Reshaping a nanobody against a bacterial nucleotidyltransferase

The target is a nucleotidyltransferase from the Bacteroidota/Chlorobiota group, or possibly one domain of it. The site considered here spans strands, helices and loops, and mixes hydrophobic side chains with polar and charged ones.

Target sequence: MVKKSIINTVKKYLKIIPPDLNVKRAFLFGSYAKGKEKEDSDIDIALVIDGMTDFFSTQMKLMRIRRKVDLRIEPHPIRENDFTEINPFAEEIQKSGIEITLN

Starting nanobody (VHH) sequence: EVQLVESGGGLVQPGRSLTLSCAASGFNLSDSVMGWYRQAPGKQRELVAAIYFSFILYADSVKGRFTISRDNAKNSIYLQMNSLRPEDTALYYCARVVADENGKAVLVWGQGTQVTVSS

Predicted starting complex, target first:
């Protein structure tokens, strides 16, 4: 069971991501999505991105944005073309994660 | 031409270590979804570990014992296998996730390298 405060934190983070990053879908996954979080657990957020040209620069932007919300947030950008059923990362995220509506 | 070539398998005693290597050619593995899979006799092929940029995923059965890594300069991935157990005995495959002509994901496999753990 995922706490409402965590969902609200994730939604706050997603709302301030610049639209030019082209985030198409977002998922909470990992320990917080499973209700098995510990004191030092990251809030893992998968971000499915169209047109991502450079992973590192994208990750750096996303890490800067989390400072305005919650430092436990760990963003995981994934190219949209890689977000497929046979990709083991996509499979894990869809199996145990929670899709968060972007609105 | 795309190729994946595994090496480093062998016969080892329980508790020992091995390092598997997968050399890739014909594509740049640095931005690919790459993985190690294994198939034990009489069992289905299963994911062992995967790497995608800086993200790493392990099967529960190998967490804490196996480490996947990547060397972009050598266009290779590795699997460090510590504290090997008889149940780790399997044919180990390097794999790449690619899209086919219709955009459907498929796995491209290497030929495999045998790991046998027995006394």
């Amino acid at each position: 069971m995922v706490k409402k405060s965590i969902i609200n934190t994730v939604k706050k983070y997603l709302k301030i991501i610049p639209p030019d990053l082209n985030v198409k879908r977002a998922f909470l996954f990992g320990s917080y999505a499973k209700g098995k979080e510990k004191e030092d657990s990251d809030i893992d957020i998968a971000l499915v991105i169209d047109g991502m040209t450079d992973f590192f620069s994208t990750q750096m932007k996303l890490m800067r944005i989390r400072r305005k919300v919650d430092l436990r947030i760990e963003p995981h950008p994934i190219r949209e073309n890689d977000f497929t059923e046979i990709n083991p990362f996509a499979e894990e995220i869809q199996k145990s994660g929670i899709e968060i509506t972007l609105n | 031409e795309v190729q994946l070539v595994e090496s480093g398998g062998g016969l080892v005693q329980p508790g020992r270590s091995l390092t598997l290597s997968c050399a890739a050619s014909g594509f740049n593995l640095s931005d690919s979804v790459m993985g190690w899979y294994r198939q034990a006799p009489g069992k289905q092929r299963e994911l062992v570990a995967a790497i995608y940029f800086s993200f790493i995923l392990y099967a529960d059965s190998v967490k804490g014992r196996f480490t996947i890594s990547r060397d972009n300069a050598k266009n290779s991935i590795y699997l460090q296998m510590n504290s090997l157990r008889p149940e780790d005995t399997a044919l180990y495959y390097c794999a790449r996730v690619v899209a086919d002509e219709n955009g459907k994901a498929v796995l491209v496999w290497g030929q495999g390298t045998q790991v046998t753990v027995s006394s």

Nothing here is measured: every structure and outcome is a prediction. Residues are numbered sequentially along each chain, with no antibody numbering scheme. Each mutant is made from the best design so far, called the parent sequence, and replaces it only if favored over it.

What does F53G do in the binder's CDR2? The starting nanobody has no reliable placement on the target, so no partners can be assigned to its F53. The calculation rates the two designs about equally, and the parent sequence stays. With the ring gone, the binding mode is still unresolved.

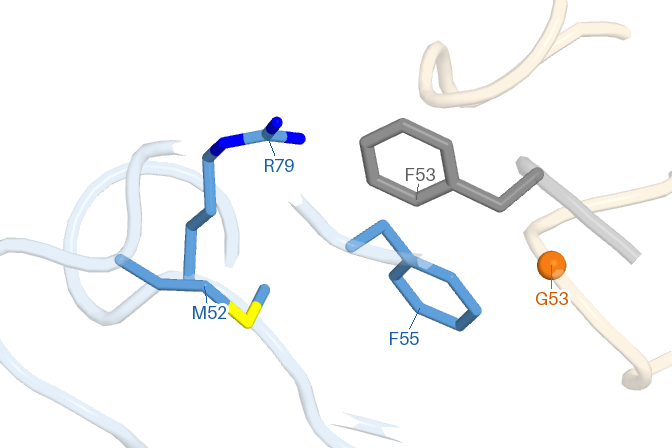
Binder change F53G, with the old side chain in gray, the new residue in orange and target M52, F55 and R79 in blue. Throughout, dashed lines are the polar contacts of just the one model drawn; the text counts only contacts that most of the models share.

How about Y52I next door, which trades a tyrosine with equally uncertain partners for a branched aliphatic residue? This mutant is disfavored. It does not settle on the target either, so contacts cannot explain the difference.

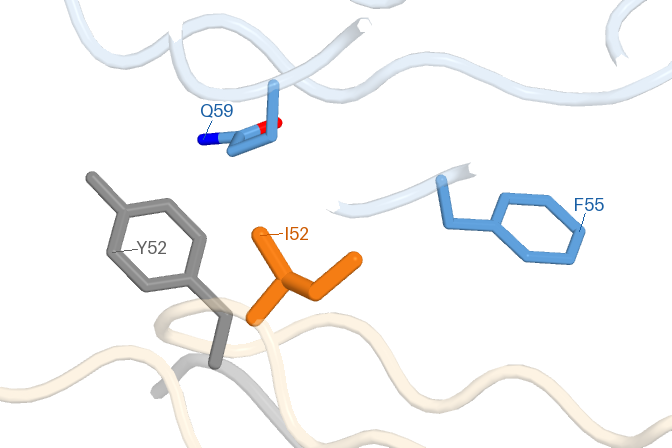
Y52I near target F55 and Q59, with the old binder laid onto the new pose.

What follows from V98A, which trims a CDR3 valine whose contacts are also unknown? The calculation favors it, and it becomes the parent sequence. The nanobody now takes up a definite position, although its A98 has no consistent target partner. The effect is probably indirect, with a smaller side chain perhaps letting CDR3 adopt a more suitable shape.

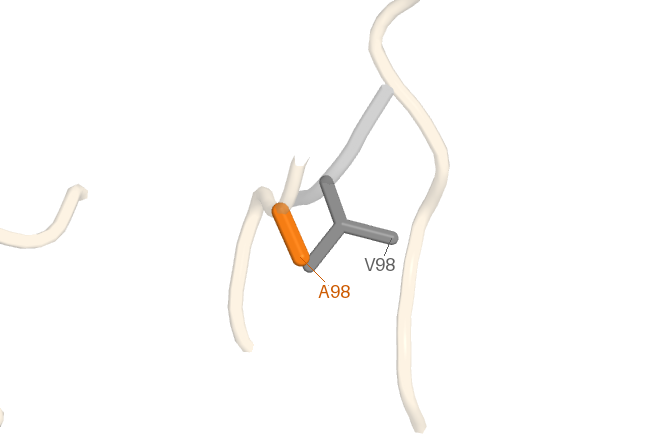
V98A, with no target residue close enough to be drawn.

How does A50F+F55V fare, given that in CDR2, A50 rests on target P88 and F89, and the binder's F55 on target H76 and F89? The pair is disfavored. The new F50 adds target N87, while V55 keeps only F89. Binder F53 gains target R79, but D31 loses its salt bridge to that arginine and V33 leaves target P88 and F89. Moving the bulk may shift how the nanobody sits, though neither change can be blamed alone.

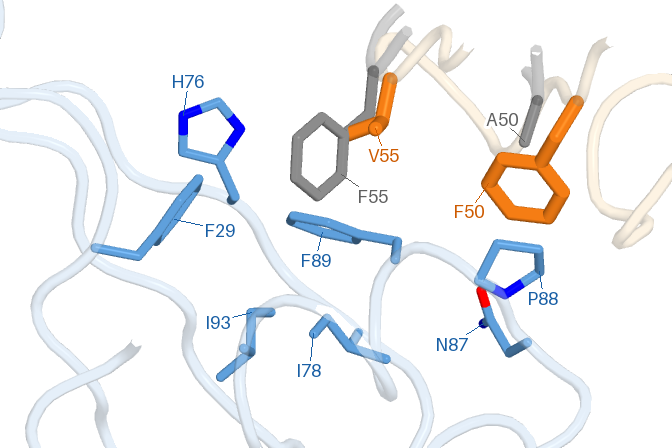
A50F+F55V among target H76, N87, P88 and F89.

What happens with V97Y+L107F in CDR3, where V97 only grazes target I86, N87 and P88, and L107 lies against I86? The calculation disfavors this mutant. Y97 packs against target D82, I86 and N87 and hydrogen-bonds to T84, F107 stays on I86, and binder V33 loses target N87. The added contacts do not explain the result; possibly two rings are awkward to fit beside this target loop.

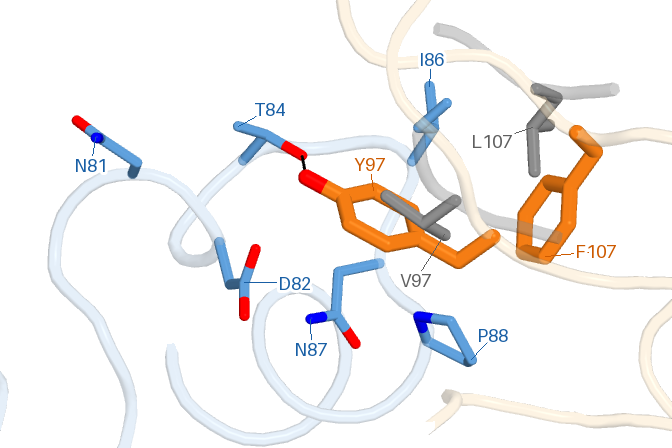
V97Y+L107F with target D82, T84, I86 and N87.

Where does I51F+F55L lead, when binder I51 just brushes target F89 and binder F55 covers H76 and F89? It comes out disfavored. F51 still hardly reaches the target, L55 adds target F29 to the old partners, and binder A50 loses target P88. The ring at 51 may crowd CDR2 for no return, but its effect is not isolated.

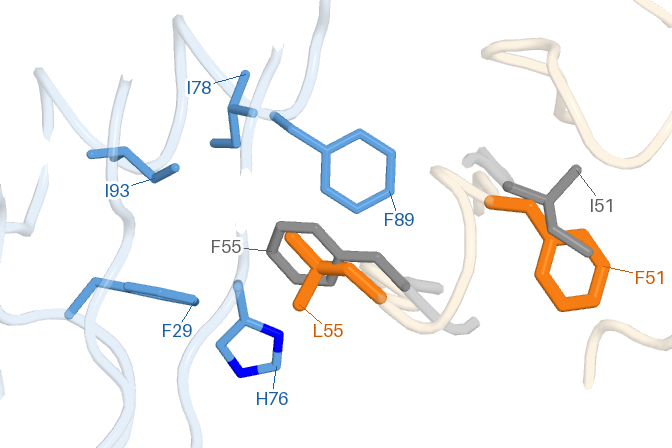
I51F+F55L near target F29, H76 and F89.

And S32Y+F55L, which pairs the same replacement of the ring on target H76 and F89 with a change to a CDR1 serine that has no regular partner? This combination is favored, and both changes enter the parent sequence. L55 nestles among target F29, H76, I78 and F89, while Y32 makes no lasting contact. Binder F53 gains target M52 and R79, and S54 hydrogen-bonds to target H76. In exchange, binder D31, V33 and A50 lose their respective links to the R79 charge, N87 and P88. Leucine plausibly suits this largely hydrophobic patch, but it also appears in the previous mutant, so the accompanying change matters.

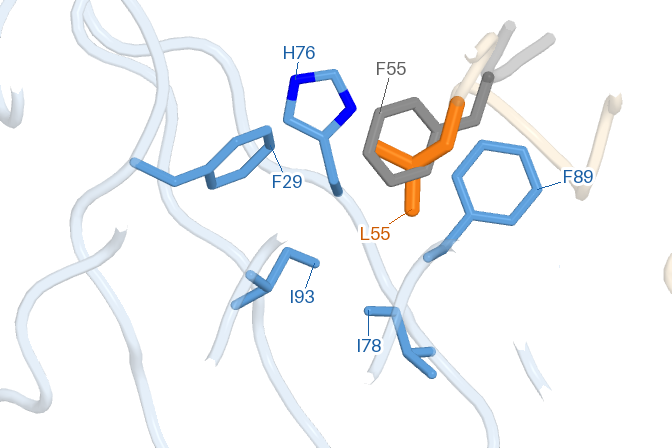
F55L with target F29, H76, I78 and F89.

What comes of L55F+A98V, which restores two original residues where L55 fills that patch and A98 now skims target I86? The calculation strongly disfavors it. The nanobody no longer has a dependable placement, showing that S32Y alone cannot supply one. Valine at 98 is the likelier cause, since phenylalanine at binder position 55 allows a defined pose in earlier designs carrying A98.

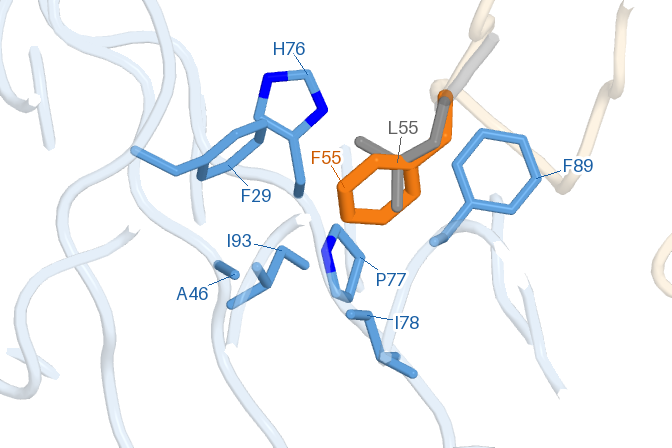
L55F with target F29, H76, I78 and F89.

What if F53P replaces the binder ring lying on target M52, F55 and R79? The mutant is disfavored. Of those partners, proline keeps only F55, while binder L107 gains packing on target I86. Proline gives up contacts and also restricts the backbone, which may hold CDR2 in a less suitable shape.

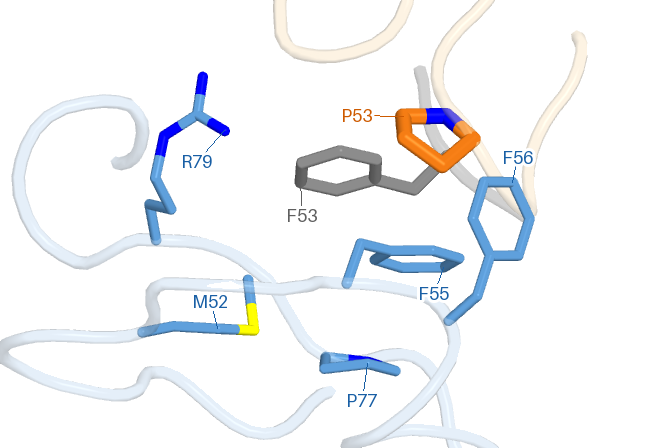
F53P beside target M52, F55 and R79.

How does the design respond to A105Y, enlarging a CDR3 alanine that touches target I86? The calculation disfavors the change. Tyrosine keeps I86, adds target T84 and hydrogen-bonds to the backbone of target N81, so the contacts offer no clear reason for the setback.

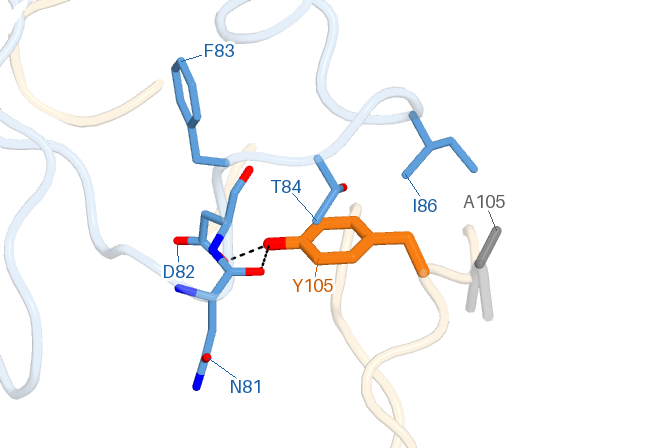
A105Y beside target N81, T84 and I86.

What does F53G do in the present parent sequence, where the ring lies on target M52, F55 and R79? It is strongly favored and carried forward. G53 scarcely meets target F55, but its surroundings rearrange. Binder D31 trades a backbone hydrogen bond with target R79 for a bond to the backbone of target F55, despite nearing the like-charged D54. Binder Y32 settles against R79, while Y52 loses hydrogen bonds to the R79 backbone and target D82.

Because proline also removes the ring yet is disfavored, glycine's backbone freedom or minimal size is the likely advantage. The same change makes little difference in the starting nanobody, which suggests that it depends on the changes made since.

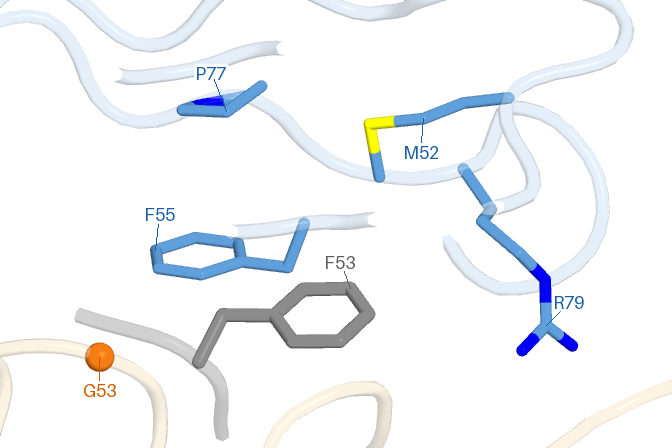
F53G with target M52, F55, P77 and R79.

Does L57F matter, at a CDR2 leucine resting on target P88 and F89? The calculation has no real preference, so leucine stays. Phenylalanine meets the same partners, and its extra bulk apparently adds nothing.

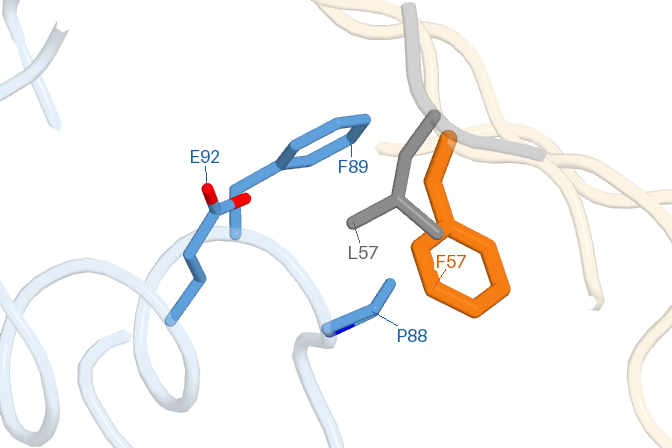
L57F near target P88, F89 and E92.

What about L57H, which puts a polar ring in place of that leucine on target P88 and F89? The result is again about level, leaving the parent sequence unchanged. Histidine preserves both contacts, suggesting a tolerant position where several kinds of side chain can cover the same surface.

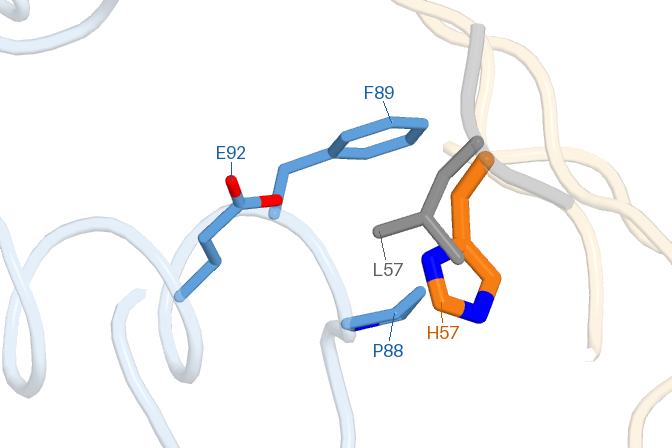
L57H near target P88, F89 and E92.

How does D31E+I51F turn out, with binder D31 bonded to the backbone of target F55 near D54, and I51 in glancing contact with target F89? It is heavily disfavored. E31 packs against target D54 and forms a salt bridge with R79, while F51 remains marginal. Binder Y52 regains its bonds to target R79 and D82 but loses one to the P77 backbone. Binder Y32 leaves R79, and A99 loses its backbone bond to D82. The longer acid may pull this network out of register, or the ring at 51 may disturb CDR2; the two effects cannot be separated.

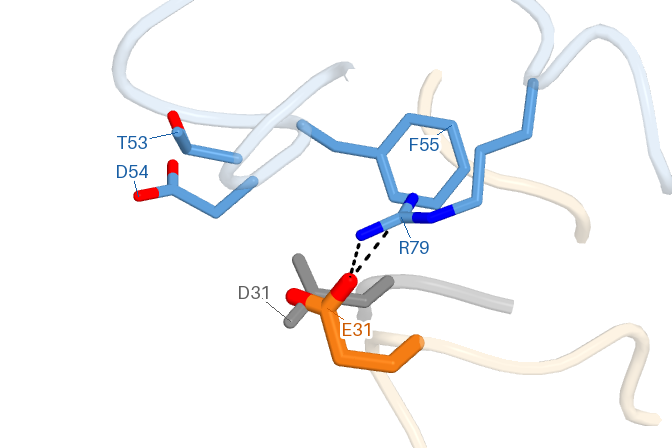
D31E with target D54, F55 and R79.

What is the effect of D100N, which neutralizes a CDR3 aspartate at the fringe of target N81? It is neither favored nor disfavored, and is not kept. Asparagine is just as peripheral, and although binder Y32 loses its packing on target R79, the charge at 100 seems to matter little.

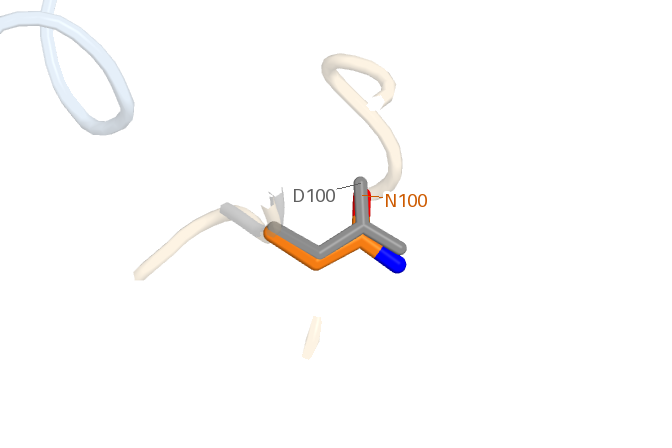
D100N, with no target residue near enough to be drawn.

Where does A50Y leave the design, given that this CDR2 alanine sits against target F89? The calculation disfavors it by a wide margin. Tyrosine touches both P88 and F89, but binder Y32 loses target R79 and L107 loses target I86. As in the mutant containing A50F, a ring here comes with losses elsewhere, so it may wedge the surfaces apart.

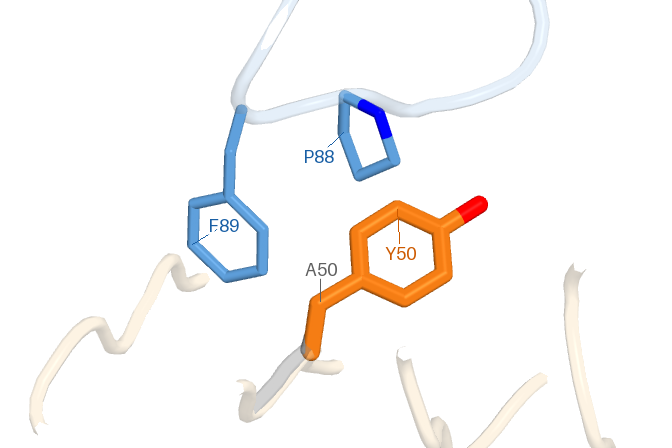
A50Y beside target P88 and F89.

What does Y52W bring, when the binder's tyrosine packs against target F55, I78 and F89 and hydrogen-bonds to the P77 backbone? This mutant is strongly disfavored. Tryptophan keeps the packing and extends to target H76 and I93, and binder D31 gains a backbone bond to target R79, but the P77 bond is gone. Tyrosine's size and hydroxyl probably suit this spot, a reading consistent with the earlier result for isoleucine.

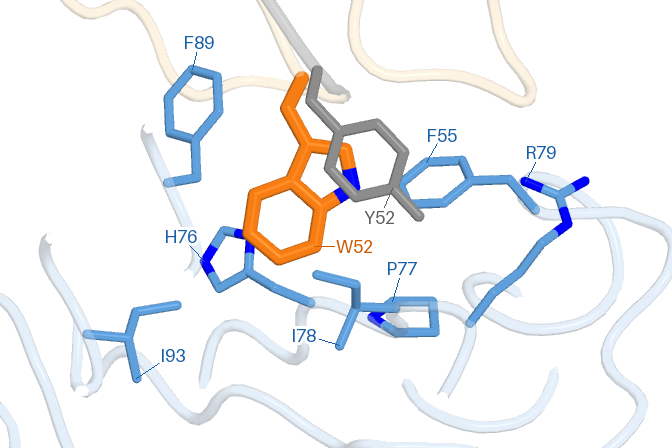
Y52W among target F55, H76, P77, I78, F89 and I93.

The best design overall is S32Y+F53G+F55L+V98A. The calculation strongly favors it over the start and predicts its interface with confidence.

Final sequence: EVQLVESGGGLVQPGRSLTLSCAASGFNLSDYVMGWYRQAPGKQRELVAAIYGSLILYADSVKGRFTISRDNAKNSIYLQMNSLRPEDTALYYCARVAADENGKAVLVWGQGTQVTVSS

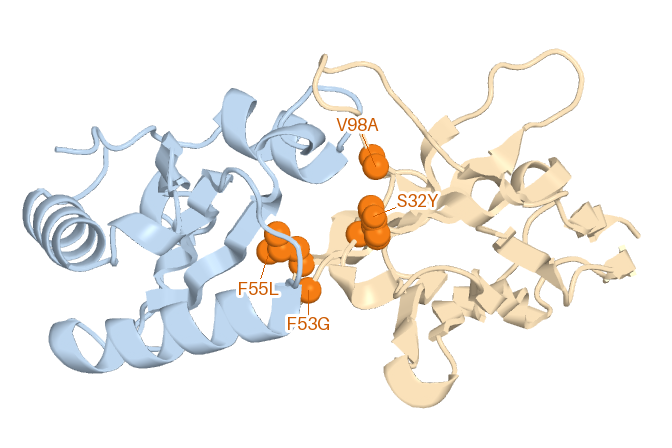
The whole final complex, with the target pale blue, the binder pale orange and the side chains that differ from the start as orange spheres.

Against this target, the predictions favor hydrophobic cover over P88 and F89, supplied by binder V33, framework L47, A50, Y52, L55 and L57. Binder position 52 does best as tyrosine, combining packing with a hydrogen bond to the target's P77 backbone. Leucine at 55 reaches target F29 and H76, though its benefit is never tested alone. Position 50 does best small, while 57 accepts leucine, phenylalanine or histidine.

Around that core, the binder's aliphatic V97, A105 and L107 gather on target I86, Y32 lies on target R79, and D31 and A99 hydrogen-bond to target F55 and D82 respectively. The clearest single gains come from alanine at binder position 98 and, after the other changes, glycine at 53, neither of which makes much contact itself. The predictions disfavor proline at 53, isoleucine or tryptophan at 52 and tyrosine at 50 or 105, as well as the paired changes that bring glutamate to 31 or rings to 50, 51, 97 and 107. At this site, they favor giving the loops room to settle over adding bulk for extra contacts.